# Fitting a nanobody to ribosomal protein uS9

A lone phenylalanine, the only aromatic residue in its site, sits on a loop of small ribosomal subunit protein uS9. The rest of the site mixes aliphatic, polar and charged side chains from helices and loops.

The target sequence: MAENQYYGTGRRKSSAARVFIKPGNGKIVINQRSLEQYFGRETARMVVRQPLELVDMVEKLDLYITVKGGGISGQAGAIRHGITRALMEYDESLRGELRKAGFVTRDARQVERKKVGLRKARRRPQFSKR

The starting nanobody: QVQLVETGGGLVQPGGSLRLSCAASGFGSIITRMGWARQVPGKGLEWVSYIYRDGDAYYQDSVKGRFTISRDNAKSTVYLQMNSLKPEDTAVYYCATLSFSLVGLGLSWSWGQGTQVTVSS

All structures and binding effects here were computed, and only experiments could confirm them. Residues are numbered sequentially along each chain, without an antibody scheme.

In the starting model, the binder's CDR1 and CDR2 loops met the target's charged D56, E59, K60 and E97, while CDR3 lay against target Q50, E53, L54, A101 and that phenylalanine, F103. A script made each variant from the best design so far, called the parent sequence.

## 1. R53I, D56Y and L107P

Binder R53 and D56 formed salt bridges with target E97 and K60, respectively, and binder L107 rested on target E53. Together, the mutations made the binder far worse in predicted binding. No reliable pose emerged, so the cost could not be divided between the lost charges and the proline.

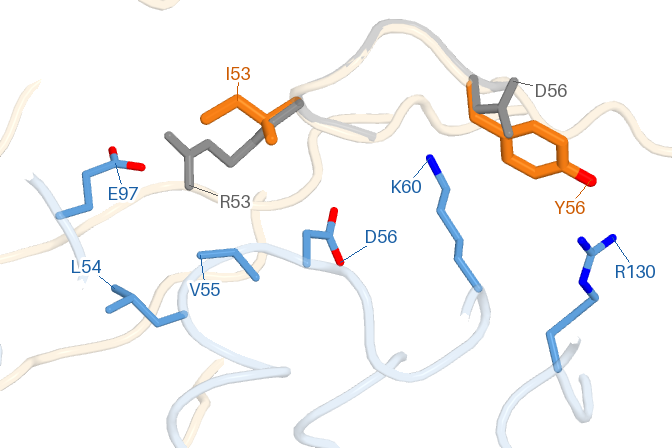
R53I and D56Y are overlaid on the parent pose near target K60 and E97, with old side chains gray, new ones orange and target residues blue. Throughout, dashed lines are the polar contacts of just the one model drawn; some don't hold up in repeat predictions, and the text doesn't count them.

## 2. D54E, G106L and W109Y

Binder D54 paired with target K60, while binder G106 and W109 had no steady contacts. In this variant, the modelled interaction was greatly weakened. The binder could not be placed with confidence, leaving the responsible mutation unknown.

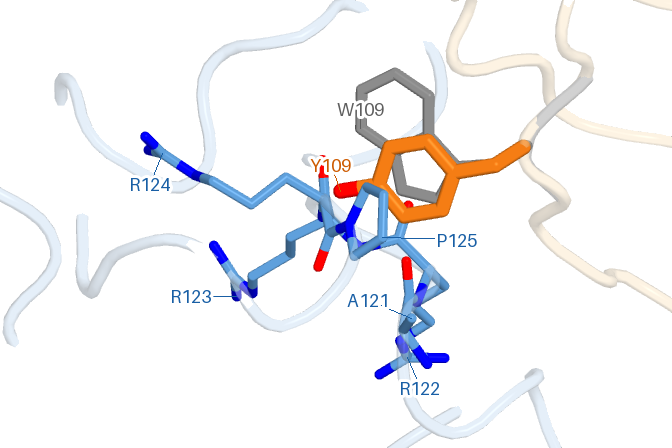
W109Y is overlaid on the parent pose beside target R122, R123 and R124.

## 3. D56Y

This mutation changed only binder D56, which lay against target K60 and paired with its charge. The variant was predicted to be a far worse binder than the parent sequence. It had no dependable pose, suggesting that a neutral ring was a poor substitute for a carboxylate beside the lysine.

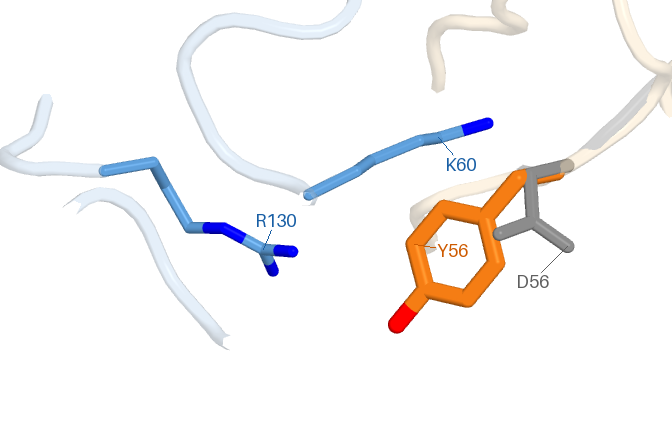
D56Y is overlaid on the parent pose with target K60 and R130.

## 4. L105I

Binder L105 touched target F103 and hydrogen-bonded through its backbone to target Q50. Against the parent sequence, L105I lost heavily on predicted binding. No convincing complex formed. Isoleucine branches right next to the backbone, which may have disturbed the loop's fit.

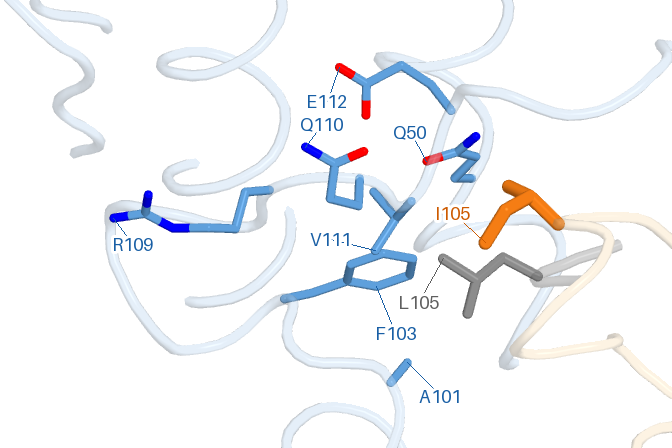
L105I is shown with target Q50, A101 and F103.

## 5. R33K, L98I and L105V

Binder R33 bridged to target D56 and E59, L98 had no steady partner, and L105 met target Q50 and F103. The computed interaction suffered badly, and the pose was uncertain. Valine branches as isoleucine does, and lysine lacks arginine's forked tip, but neither effect was isolated.

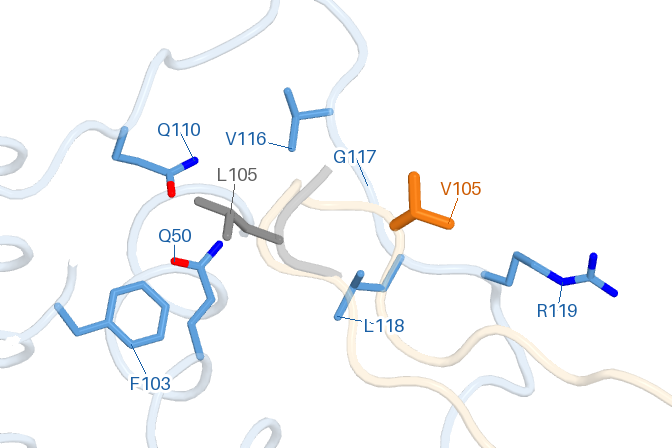
L105V is overlaid on the parent pose near target Q50 and F103.

## 6. Y50V and V103A

Neither binder Y50 nor binder V103 touched the target consistently. With both mutations in place, the binder was predicted to fall far short of the parent sequence. It found no trustworthy pose, a result the contacts did not explain.

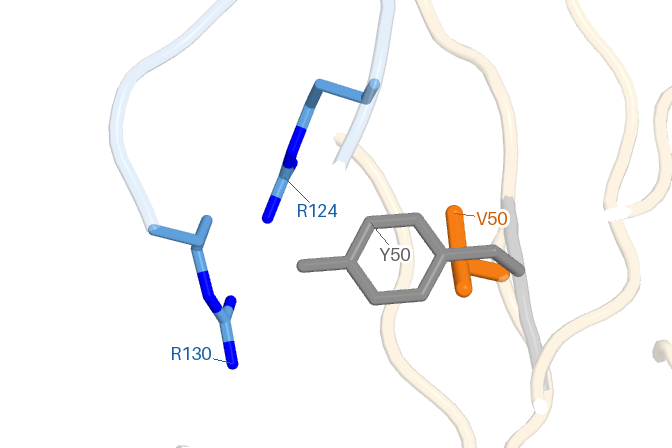
Y50V is overlaid on the parent pose with target R124 and R130.

## 7. L98R

Binder L98, in CDR3, made no lasting contact with the target. L98R improved predicted binding and entered the parent sequence. The arginine formed a salt bridge with target D56, so a long, positive side chain probably suited this acidic stretch.

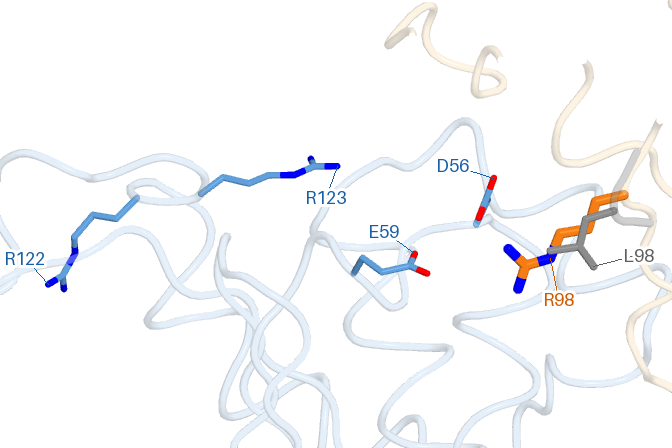
L98R is shown with target D56 and E59.

## 8. T32V and L107A

Binder T32 leaned on target D56, and binder L107 on target E53. In this variant, the modelled interaction was strengthened, and both mutations were carried forward. The new residues kept those contacts, while binder R98 switched its salt bridge from target D56 to E53. The smaller alanine may have made room, though neither mutation was tested alone.

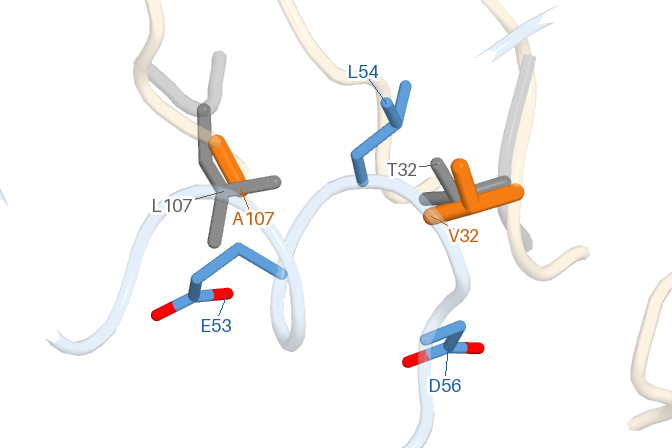
T32V and L107A are shown with target E53, L54 and D56.

## 9. D56Q, R98Y and L105H

Binder D56 and R98 paired with target K60 and E53, and binder L105 met target Q50 and F103. This variant was a far worse predicted binder than the parent sequence.

The pose shifted. Binder Q56 only grazed target K60, Y98 hydrogen-bonded to target E53, and H105 kept the packing but traded its bond to target Q50 for one to the backbone of target A101. Binder R33 also lost target E59. The new hydrogen bonds probably could not repay the missing salt bridges.

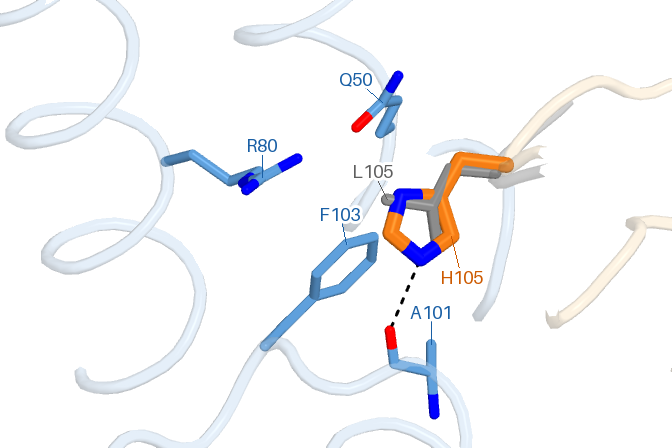
L105H is shown with target Q50, A101 and F103, with the parent overlaid on the variant's pose.

## 10. I30R, V32T and S101D

Binder I30 touched target E97, V32 touched target D56, and S101 had no steady contact. The predicted interaction benefited, making this the parent sequence.

Binder R30 took over the salt bridge to target E97 from binder R53 and hydrogen-bonded to the backbone of target L54. The restored T32 still touched target D56, and D101 found no regular partner. R30 was the likeliest contributor, although this variant could not establish that.

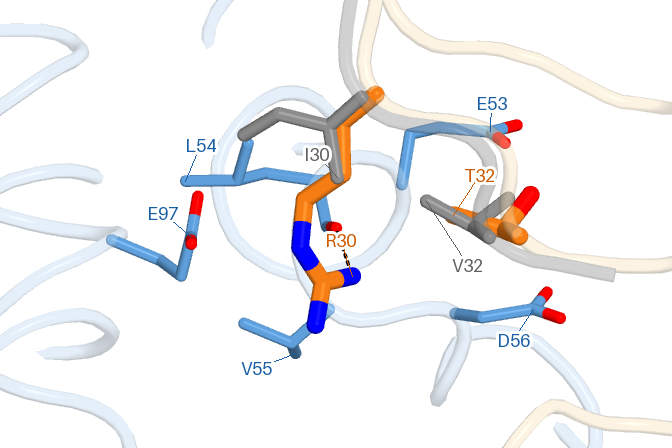
I30R and V32T are shown with target L54, D56 and E97.

## 11. F100Y and L105H

Binder F100 nestled among target Q50, E53, L54 and F103, and binder L105 shared Q50 and F103. With these mutations in place, the binder was expected to underperform the parent sequence. Y100 kept the same neighbours, and H105 added a hydrogen bond to the backbone of target A101, so the contacts offered no clear explanation.

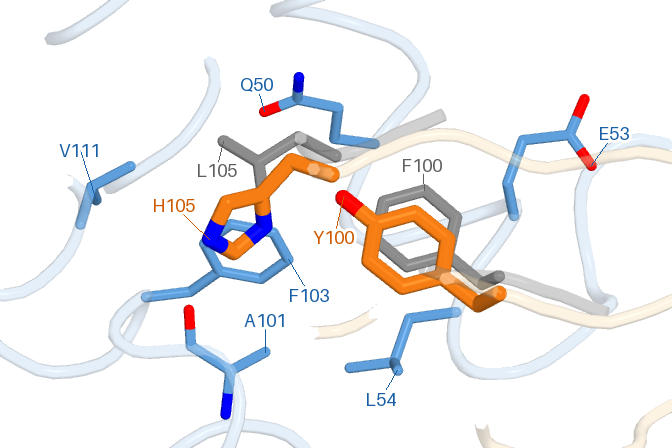
F100Y and L105H are shown with target Q50, L54 and F103, with the parent overlaid on the variant's pose.

## 12. F100Y

This mutation added only a hydroxyl to the binder ring lying among target Q50, E53, L54 and F103. It made predicted binding far worse. The tyrosine lost contact with target Q50 and F103, and binder L105 lost its backbone bond to Q50. The hydroxyl may have fitted poorly in this snug spot, a cost that H105 perhaps softened in variant 11.

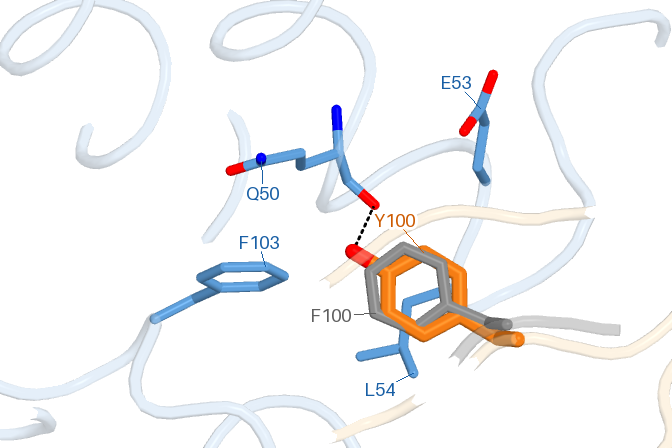
F100Y is shown with target Q50, E53, L54 and F103.

## 13. R30M, D56W and R98Y

Binder R30, D56 and R98 formed salt bridges with target E97, K60 and E53, respectively. In this variant, the computed interaction was much weakened. M30 rested on target L54 and E97, W56 had no stable contact, and Y98 hydrogen-bonded to target E53. Binder R53 regained target E97, apparently too little to offset the removed charges.

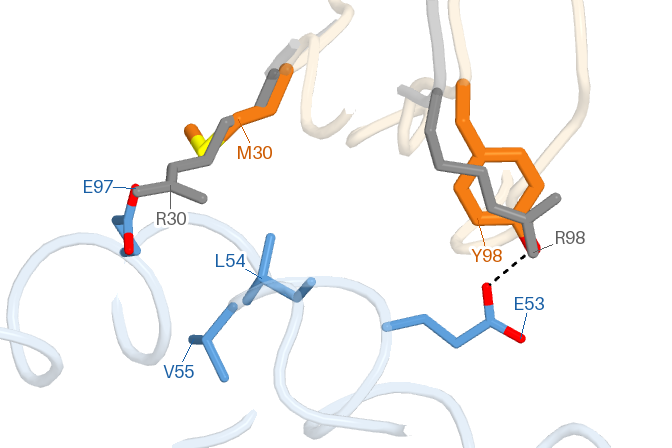
R30M and R98Y are shown with target E53, L54 and E97.

## 14. L105H

Binder L105 lay against target Q50 and F103, with its backbone bonded to Q50. Against the parent sequence, L105H roughly tied on predicted binding and was not kept. Histidine preserved the packing and hydrogen-bonded to target Q50 and the backbone of target A101, while binder L102 lost target K100. Gains and losses may have cancelled.

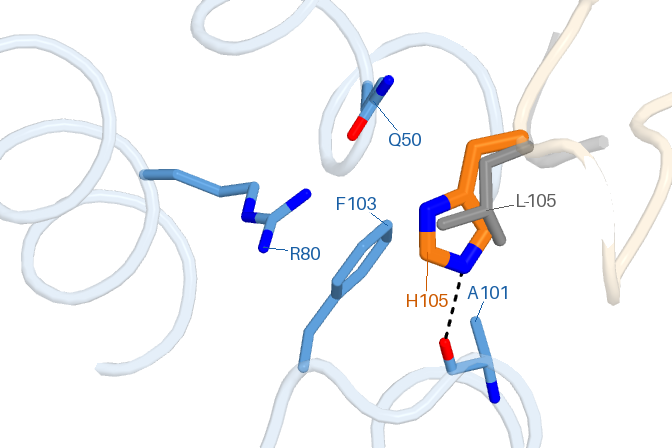
L105H is shown with target Q50, R80, A101 and F103.

## 15. T32S, R98N and F100W

Binder T32 touched target D56, R98 paired with target E53, and F100 sat against the patch around target L54 and F103. The modelled interaction suffered severely, with no credible pose. A lost charge and an oversized ring were both plausible causes.

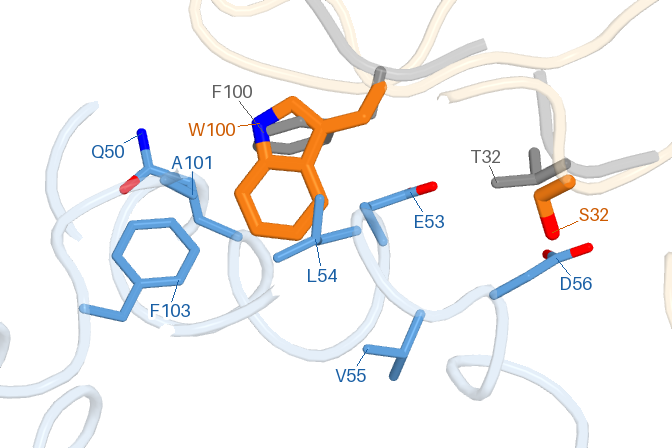
F100W and T32S are overlaid on the parent pose near target L54, D56 and F103.

## 16. R33S and F100V

Binder R33 paired with target D56 and E59, and binder F100 touched target Q50, E53, L54 and F103. With both replaced, the binder was predicted to trail the parent sequence by a wide margin. Its placement was unresolved, perhaps because the short side chains supplied neither the charge nor the broad packing surface.

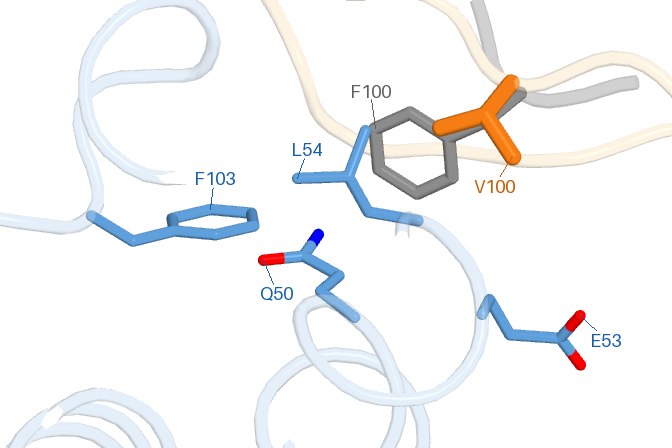
F100V is overlaid on the parent pose among target Q50, E53, L54 and F103.

## 17. R30F

Binder R30 held target E97 and the backbone of target L54. R30F made the binder worse in predicted binding. The ring still touched both residues but made neither polar bond, and binder R98 gained a bridge to target D56. Packing alone seemed unable to replace arginine's chemistry.

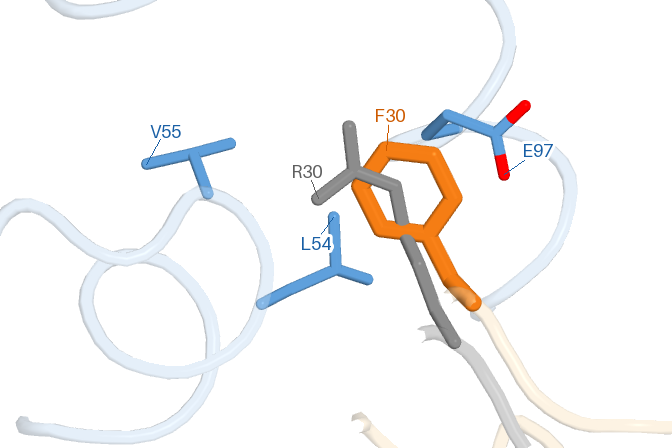
R30F is shown with target L54, V55 and E97.

## 18. D56S and L105Y

Binder D56 paired with target K60, and binder L105 met target Q50 and F103. In this variant, the predicted interaction was sharply weakened. S56 offered K60 only a hydrogen bond, while Y105 kept leucine's contacts and bonded to the backbone of target A101. Binder R53 regained target E97, but R30 lost its bond to target L54 and L102 left target K100. The missing aspartate was a likely cause, given variant 3.

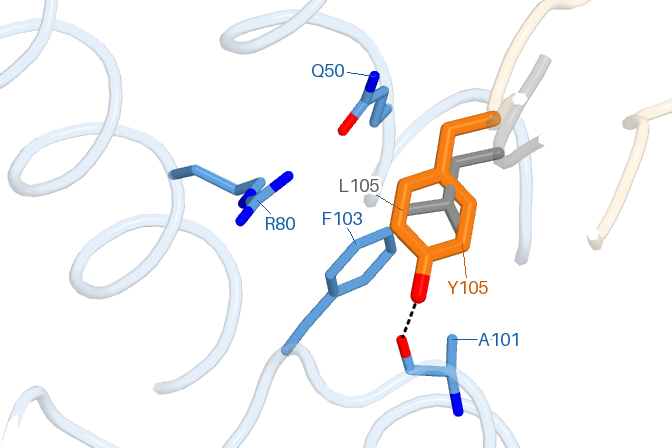
L105Y is shown with target Q50, R80, A101 and F103.

## What uS9 wants from a binder

The best design was variant 10, carrying I30R, L98R, S101D and L107A relative to the start. Its interface was modelled with confidence, and its predicted binding was far better than the starting nanobody's.

The final sequence: QVQLVETGGGLVQPGGSLRLSCAASGFGSRITRMGWARQVPGKGLEWVSYIYRDGDAYYQDSVKGRFTISRDNAKSTVYLQMNSLKPEDTAVYYCATRSFDLVGLGASWSWGQGTQVTVSS

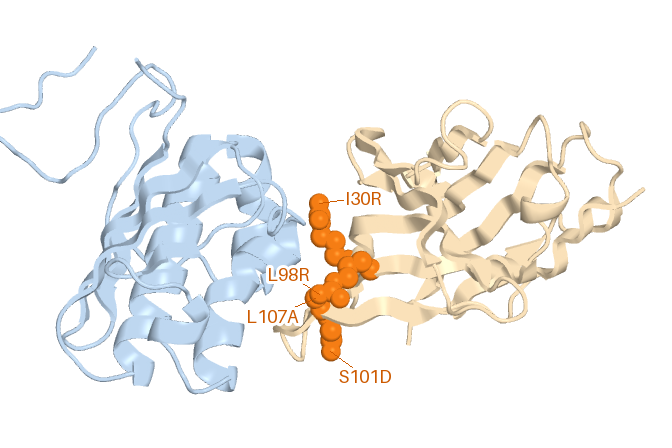
The final complex is shown with the target pale blue, the binder pale orange and the side chains that differ from the start as orange spheres.

The predictions favored matched charges around a closely fitted hydrophobic patch. Binder arginines at 30, 33 and 98 met the target's acids: R30 took E97, R33 took D56 and E59, and R98 took E53. Binder aspartates at 54 and 56 held target K60, with binder T32 and Y52 packing against target D56.

Against target F103, the models preferred phenylalanine at binder position 100 and leucine at 105, where histidine did about as well. Alanine sufficed at 107. They argued against tyrosine at 100 and isoleucine at 105, however conservative those swaps look. Every variant that replaced binder R30, R33, D56, R98 or F100 also lost predicted binding, although R33 and R98 were only ever replaced alongside other residues.